Researcher: Which surface does the binder cover? The target is a Bradyrhizobium protein containing a dinitrogenase iron-molybdenum cofactor biosynthesis domain.

Target: MKIDSTTFGTITIDGKTYEHDVVVRLSGEIVKRKKKLSKKLHGTSHVLSEDEARFLFERGCDQVVIGSGQMGNVHLSPEAEAYFERKGCEVLLKPTPEAIQMFNRSRARRIGLFHVTC

Starting binder, a 68-residue minibinder: SSPEEEERRKAIAKPILMKYSARGNKLMGQLAEAKANGSPKSEIQRIQRQIRELAPILIFLDDFVYDD

Modelled complex:
């Protein structure tokens, strides 16, 4: 599977364009991001919560690639960062245009979270 | 309020978000160019400050418009 491109508000994966934030599972399944898991705890989807990190993580995951938005405004809470560390899951956090390139180049067992707006 | 009213409020806010997003994109481009051209550190820092000042507005509007 390949992440083809991103624009403000969109991401195109295997020729299909999504107009919302997406999660790429280990299987390659594309699902919608659950922003409420972070908004409920932190008041914003731009601070990734531990609950959202638990939702993202899958057994056997070596890497989580996070597209932090076109302007890079998404960050991990300390609790989310600690969660991935405890799971032995490397966090790669970059603005979304860079993050899709990292995702495509990676040979690891990785999941993706891509914020497509700011 | 009703789902229809909420969608109407979001539709009003979305052009405002797009305006601020365009400003943010322009600043990001200016920053990349300044770094590539070896511009003075003070100019790079000025652009970075403008981006930081814009971020809370963008974050609020994005969270308001896109609540899914």
């Amino acid at each position: 599977m390949k992440i083809d491109s991103t624009t403000f508000g969109t991401i195109t994966i295997d020729g299909k364009t999504y107009e919302h934030d997406v999660v790429v599972r280990l299987s390659g399944e594309i699902v919608k991001r659950k922003k409420k898991l972070s908004k409920k705890l932190h008041g914003t989807s731009h601070v990734l919560s531990e609950d959202e990190a638990r939702f993202l993580f899958e057994r056997g995951c070596d890497q989580v690639v996070i597209g932090s938005g076109q302007m890079g405004n998404v960050h991990l809470s300390p609790e989310a960062e600690a969660y991935f560390e405890r799971k032995g899951c490397e966090v790669l956090l970059k603005p979304t245009p860079e993050a899709i390139q990292m995702f495509n180049r990676s040979r690891a067992r990785r999941i993706g979270l891509f914020h497509v707006t700011c | 309020s009703s789902p229809e009213e909420e969608e109407r409020r979001k539709a009003i806010a979305k052009p405002i978000l797009m305006k601020y997003s365009a400003r943010g994109n322009k600043l990001m481009g200016q920053l990349a160019e300044a770094k590539a051209n070896g511009s003075p550190k003070s100019e790079i820092q000025r652009i970075q400050r403008q981006i930081r000042e814009l971020a809370p507005i963008l974050i609020f509007l994005d969270d308001f418009v896109y609540d899914d």

Modeller: It covers mostly loops. The target's F8 and M71 offer nonpolar surface, mainly to the binder's first helix. The second helix meets the target's T44, S45, H46, N73, T117 and C118, and the binder's tail reaches the target's lysines. All structures and binding effects here are computed, not measured.

Researcher: What's the predicted binding outcome of S21M, in the binder's first helix?

Modeller: An improvement. Serine touches the target's F8, while methionine also reaches M71 and C118, probably burying more nonpolar surface. The binder's D62 also gains a hydrogen bond to the target's H115. This becomes the running best.

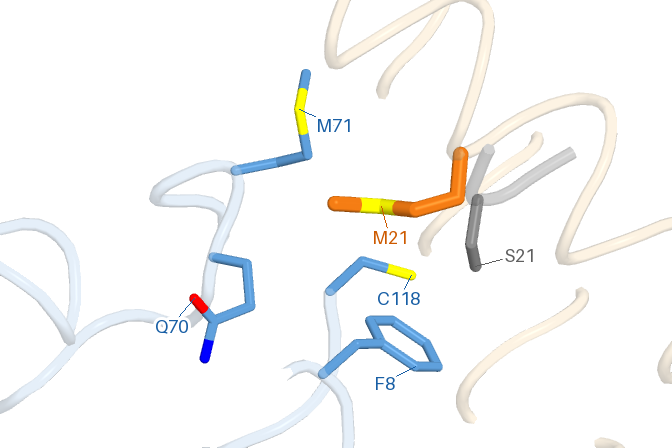
S21M beside the target's F8, Q70, M71 and C118, with the old side chain gray, the new one orange and target residues blue. Dashes in these pictures mark polar contacts in a single prediction; the text counts only contacts that most of the models share.

Researcher: Is the Y66F variant, in the tail, predicted to bind more tightly than the running best?

Modeller: No, about as tightly. Both rings rest against the target's F8 and T117, and the backbone hydrogen bond to K35 persists, so the hydroxyl seems dispensable. Tyrosine stays.

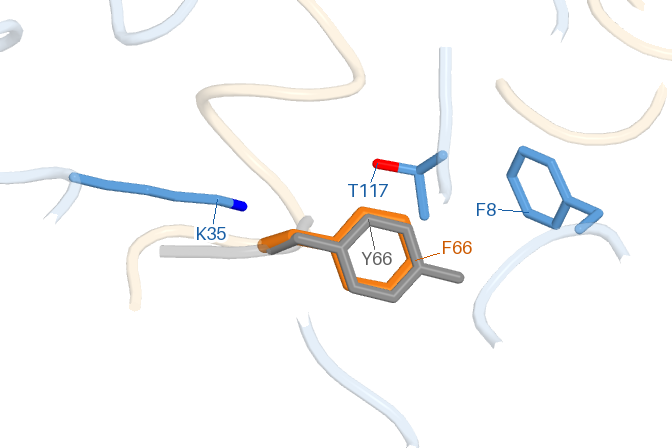
Y66F with the target's F8, K35 and T117.

Researcher: Does D62E, in the second helix, make the modelled binder less effective?

Modeller: Yes, far less. Aspartate hydrogen-bonds to the target's H46, H115 and T117. Glutamate forms a salt bridge with K35 but gives up H46 and C118, and the first helix loses some nonpolar contacts. The extra carbon may disturb how the binder sits.

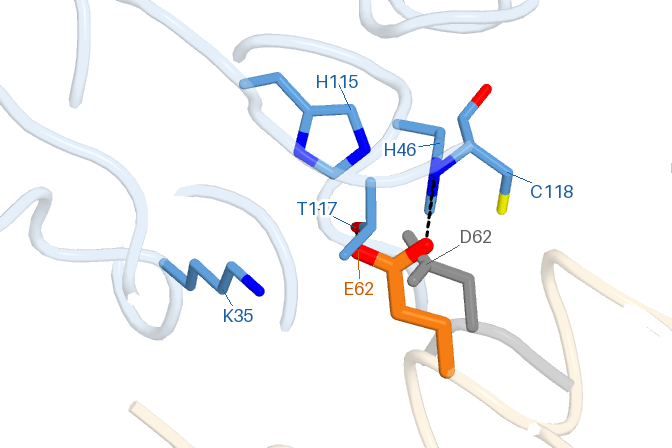
D62E among the target's K35, H46, H115, T117 and C118.

Researcher: What is the predicted effect of the neighbouring mutation D63E?

Modeller: A large reduction. Glutamate keeps aspartate's hydrogen bonds to the target's T44, S45 and H46 and adds a salt bridge with K39, although the binder's Y66 loses its bond to K35. These contacts don't explain so large a drop.

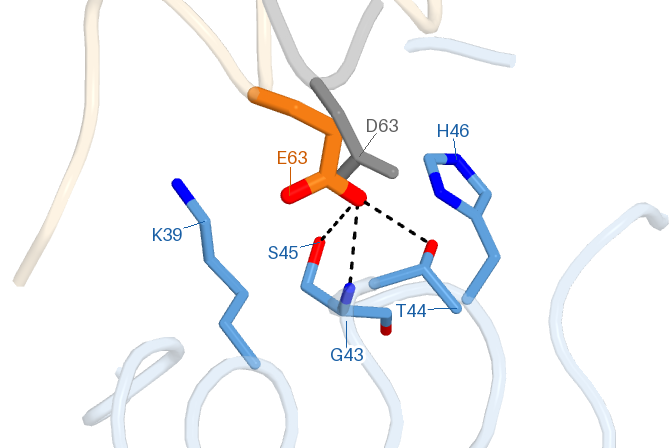
D63E beside the target's K39, G43, T44, S45 and H46.

Researcher: Is the D63S variant expected to bind more tightly?

Modeller: No, far less tightly. Serine is shorter and uncharged, so it plausibly cannot replace aspartate's bonds to the target's T44–H46 loop. The binder's placement is too uncertain to describe new contacts.

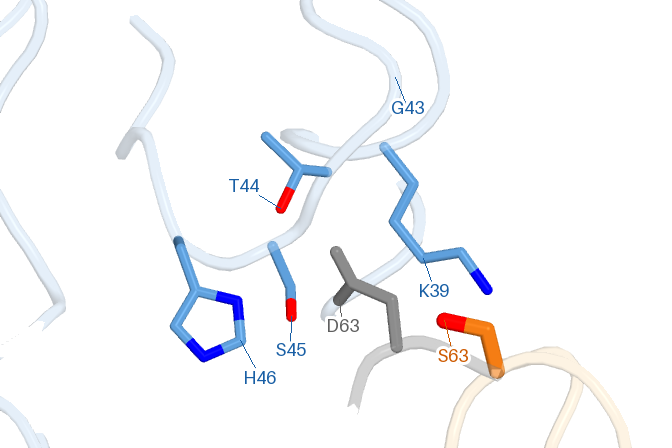
D63S with the target's K39 and G43 through H46.

Researcher: Does N25F, in the first helix, weaken predicted binding?

Modeller: No, it strengthens it. Asparagine only grazes the target's M71, whereas phenylalanine lies against F8 and Q70. The ring probably covers surface that the small polar side chain leaves open. N25F joins S21M in the running best.

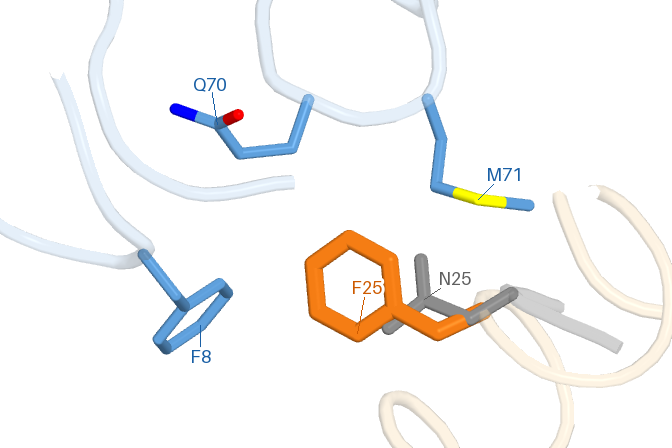
N25F near the target's F8, Q70 and M71.

Researcher: What's the computed outcome of Y66P?

Modeller: A reduction. Proline loses tyrosine's contacts with the target's F8, T117 and K35, and the binder's D68 loses its salt bridges to K32 and K35. New contacts elsewhere apparently don't compensate for a tail that proline's constrained backbone may redirect.

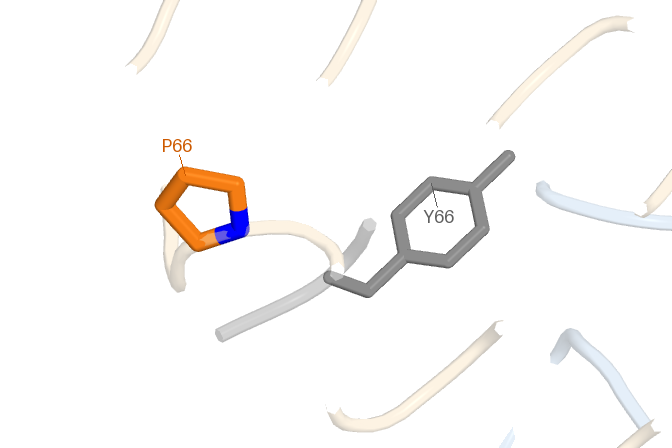
Y66P, with the old binder laid onto the new pose and no target residue close enough to draw.

Researcher: Does the variant with both I59N and D63N, in the second helix, bind more tightly in the predictions?

Modeller: No, less tightly. N59 adds hydrogen bonds to the target's H46 and N73, which isoleucine simply touches. N63 keeps the bonds to T44 and S45 but loses K39 and the negative charge. Neither mutation can be blamed individually.

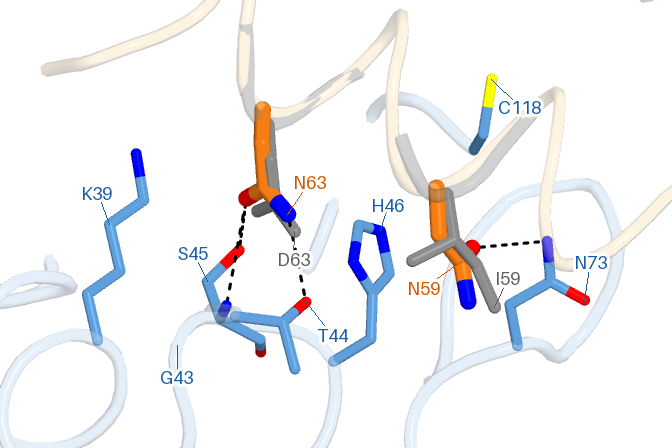
I59N and D63N with the target's K39, T44, S45, H46 and N73.

Researcher: Is D62S predicted to make the binder less effective?

Modeller: Yes, less effective. Serine only brushes the target's H46, T117 and C118, and aspartate's hydrogen bonds disappear. Together with D62E, this suggests that the site needs both a carboxylate and a particular reach.

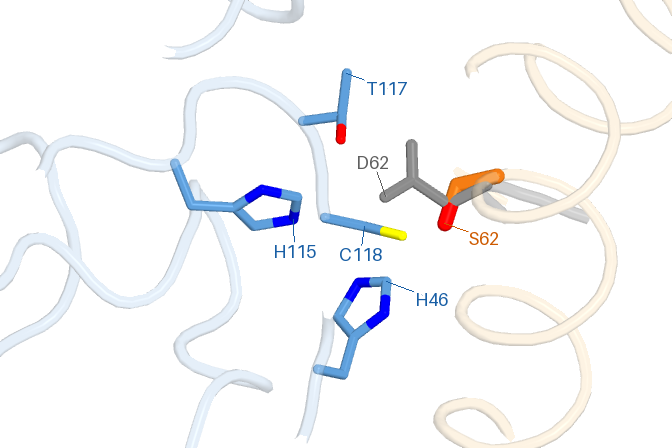
D62S beside the target's H46, H115, T117 and C118.

Researcher: What does I51T, in the second helix, do to predicted binding?

Modeller: No meaningful shift. Either side chain makes only glancing contact with the target's M71, so the position appears peripheral. Isoleucine stays.

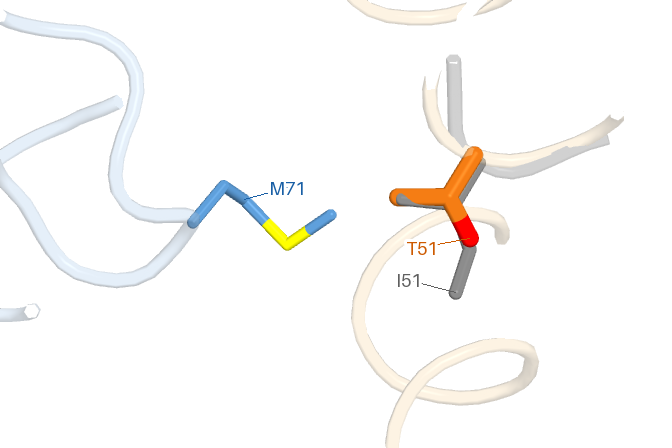
I51T near the target's M71.

Researcher: Is the Y66R variant modelled as a tighter binder than the running best?

Modeller: No, a weaker one. Arginine hydrogen-bonds to the backbone of the target's E19, but loses F8 and brings positive charge close to K35. Repulsion may contribute, and the binder's D68 loses its salt bridge to that lysine.

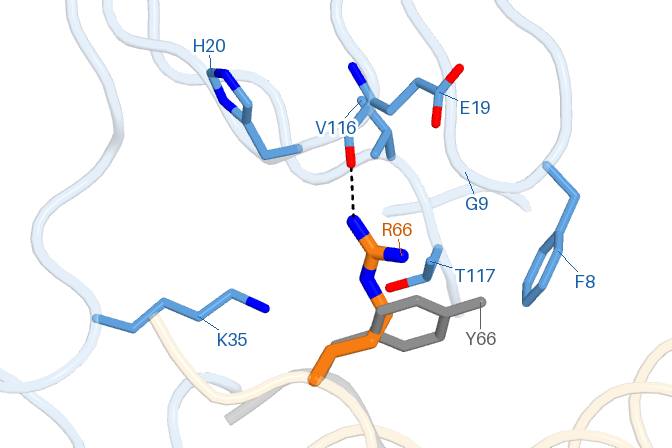
Y66R with the target's F8, E19, K35 and T117.

Researcher: Do M21V in the first helix and Q48E in the second together weaken predicted binding?

Modeller: No, they strengthen it. Valine keeps the target's F8 and M71 while giving up C118, and the binder's F25 now reaches M71 too. Position 48 has no consistent target contact either way. The smaller valine may leave room for the ring, but the credit cannot be divided between the mutations. Both enter the running best.

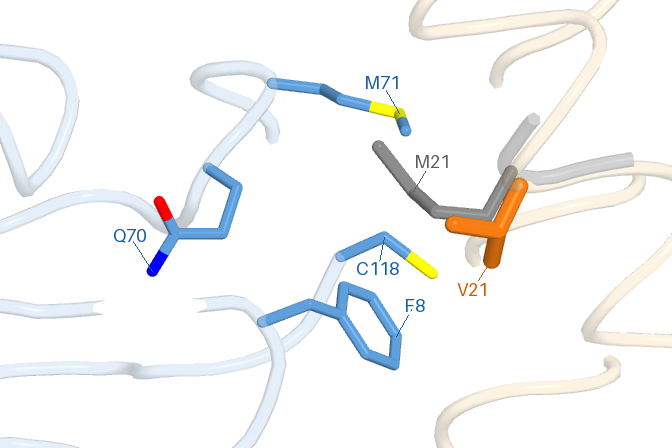
M21V beside the target's F8, Q70, M71 and C118.

Researcher: What's the expected outcome of I59D with D62E?

Modeller: A reduction. D59 hydrogen-bonds to the target's T44 and leaves N73. Here E62 retains the bonds to H46, H115 and T117, but the binder's D63 loses K39 and its bond to T44. The neighbouring acids may compete, though neither mutation's share is clear.

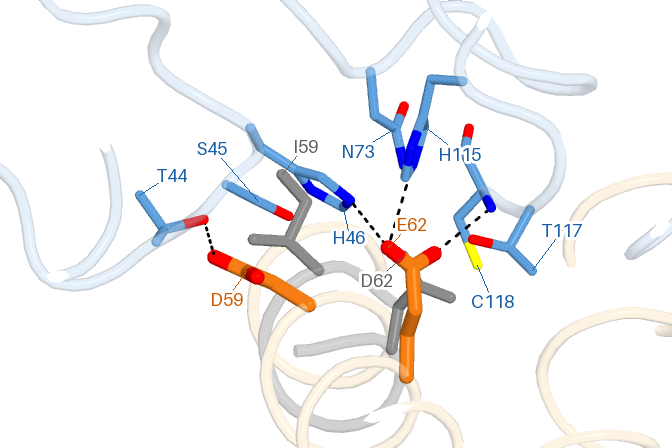
I59D and D62E among the target's T44, H46, N73, H115, T117 and C118.

Researcher: Is the L58M variant, in the second helix, predicted to bind more tightly?

Modeller: No, about as tightly. Methionine trades the target's C118 for M71, and the binder's D63 loses its bond to H46. One nonpolar contact seems to substitute for another. Leucine stays.

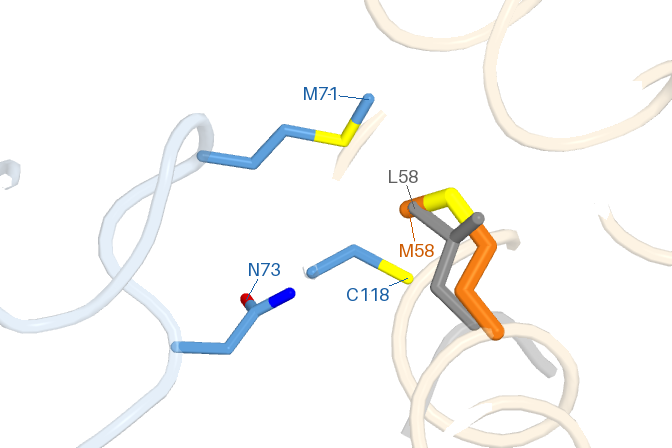
L58M with the target's M71, N73 and C118.

Researcher: Does I59T alone make the binder less effective in the predictions?

Modeller: No, about equally effective. Threonine, branched like isoleucine, still sits against the target's H46 and N73, so shape may matter more than being fully nonpolar. Isoleucine stays.

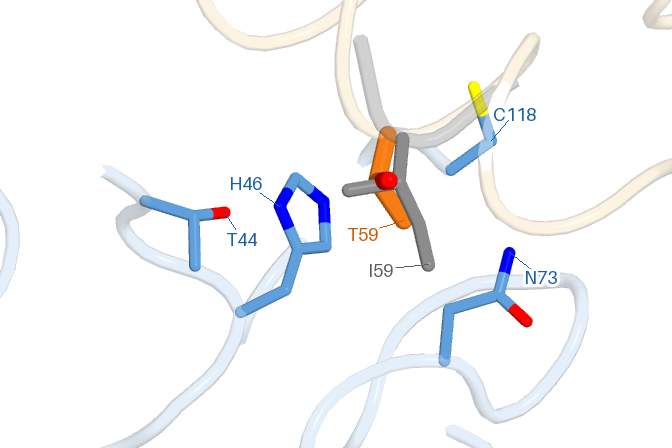
I59T beside the target's T44, H46, N73 and C118.

Researcher: What's the predicted result of D63Y?

Modeller: A large reduction. Tyrosine merely skims the target's K39 and G43, with none of aspartate's hydrogen bonds, and the binder's D68 loses contacts with K32 and K35. The ring seems ill-suited to this polar loop.

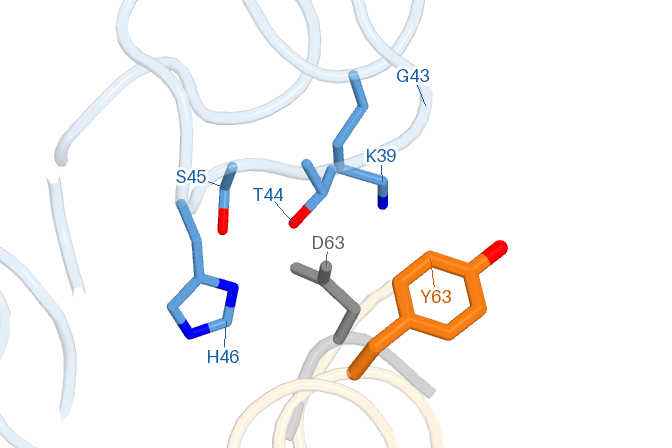
D63Y with the target's K39 and G43 through H46.

Researcher: Is the D63H variant expected to bind more tightly than the running best?

Modeller: No, less tightly. Histidine can form hydrogen bonds, but here it only grazes the target's K39 and abandons T44, S45 and H46. The binder's D67 takes over the K35 salt bridge from D68, apparently without making up the loss.

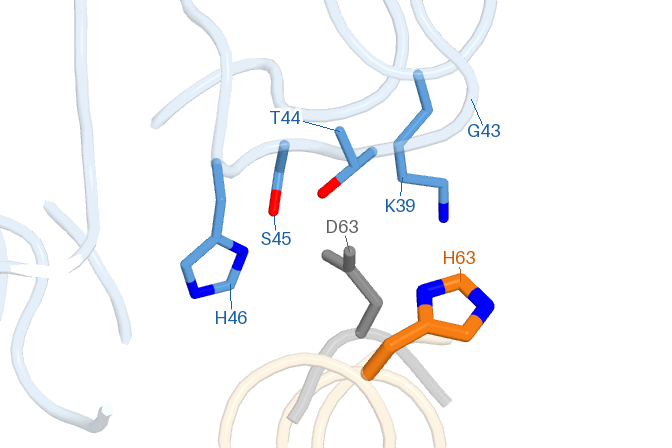
D63H near the target's K39, G43, T44, S45 and H46.

Researcher: Does Y66L weaken modelled binding?

Modeller: Yes, it weakens it. Leucine still touches the target's T117, but the backbone bond to K35 is gone. Since only phenylalanine matches tyrosine among the replacements, an aromatic ring may help position the tail.

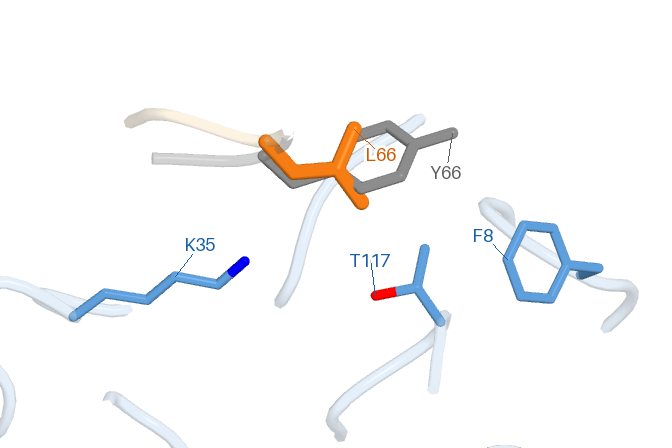
Y66L with the target's F8, K35 and T117.

Researcher: Which design comes out best overall?

Modeller: The one carrying S21V, N25F and Q48E relative to the start. It is predicted to bind far better than the starting binder, with a confidently modelled interface.

Final binder: SSPEEEERRKAIAKPILMKYVARGFKLMGQLAEAKANGSPKSEIQRIERQIRELAPILIFLDDFVYDD

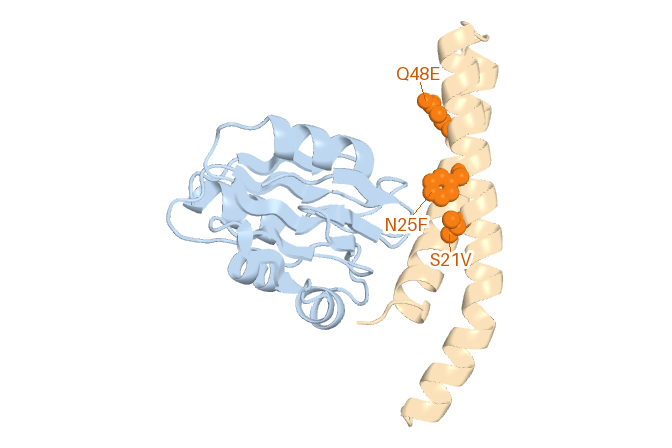
The final complex, with the target pale blue, the binder pale orange and side chains that differ from the start as orange spheres.

Researcher: So what does this target want from a binder?

Modeller: The predictions favor nonpolar cover over the target's F8 and M71, supplied by the binder's M18, V21, F25 and M28, with an aromatic ring at 25. They also favor two aspartates: binder D62 facing the target's H46, H115 and T117, and binder D63 facing K39 and the T44–H46 loop. In the tail, they favor an aromatic at 66 against the target's T117, with the binder's acidic D68 near K32 and K35.

The binder tolerates methionine at 58 and threonine at 51 or 59. The predictions argue against proline, arginine or leucine at 66, and against replacing either aspartate, even with glutamate: an added salt bridge does not guarantee a better predicted fit.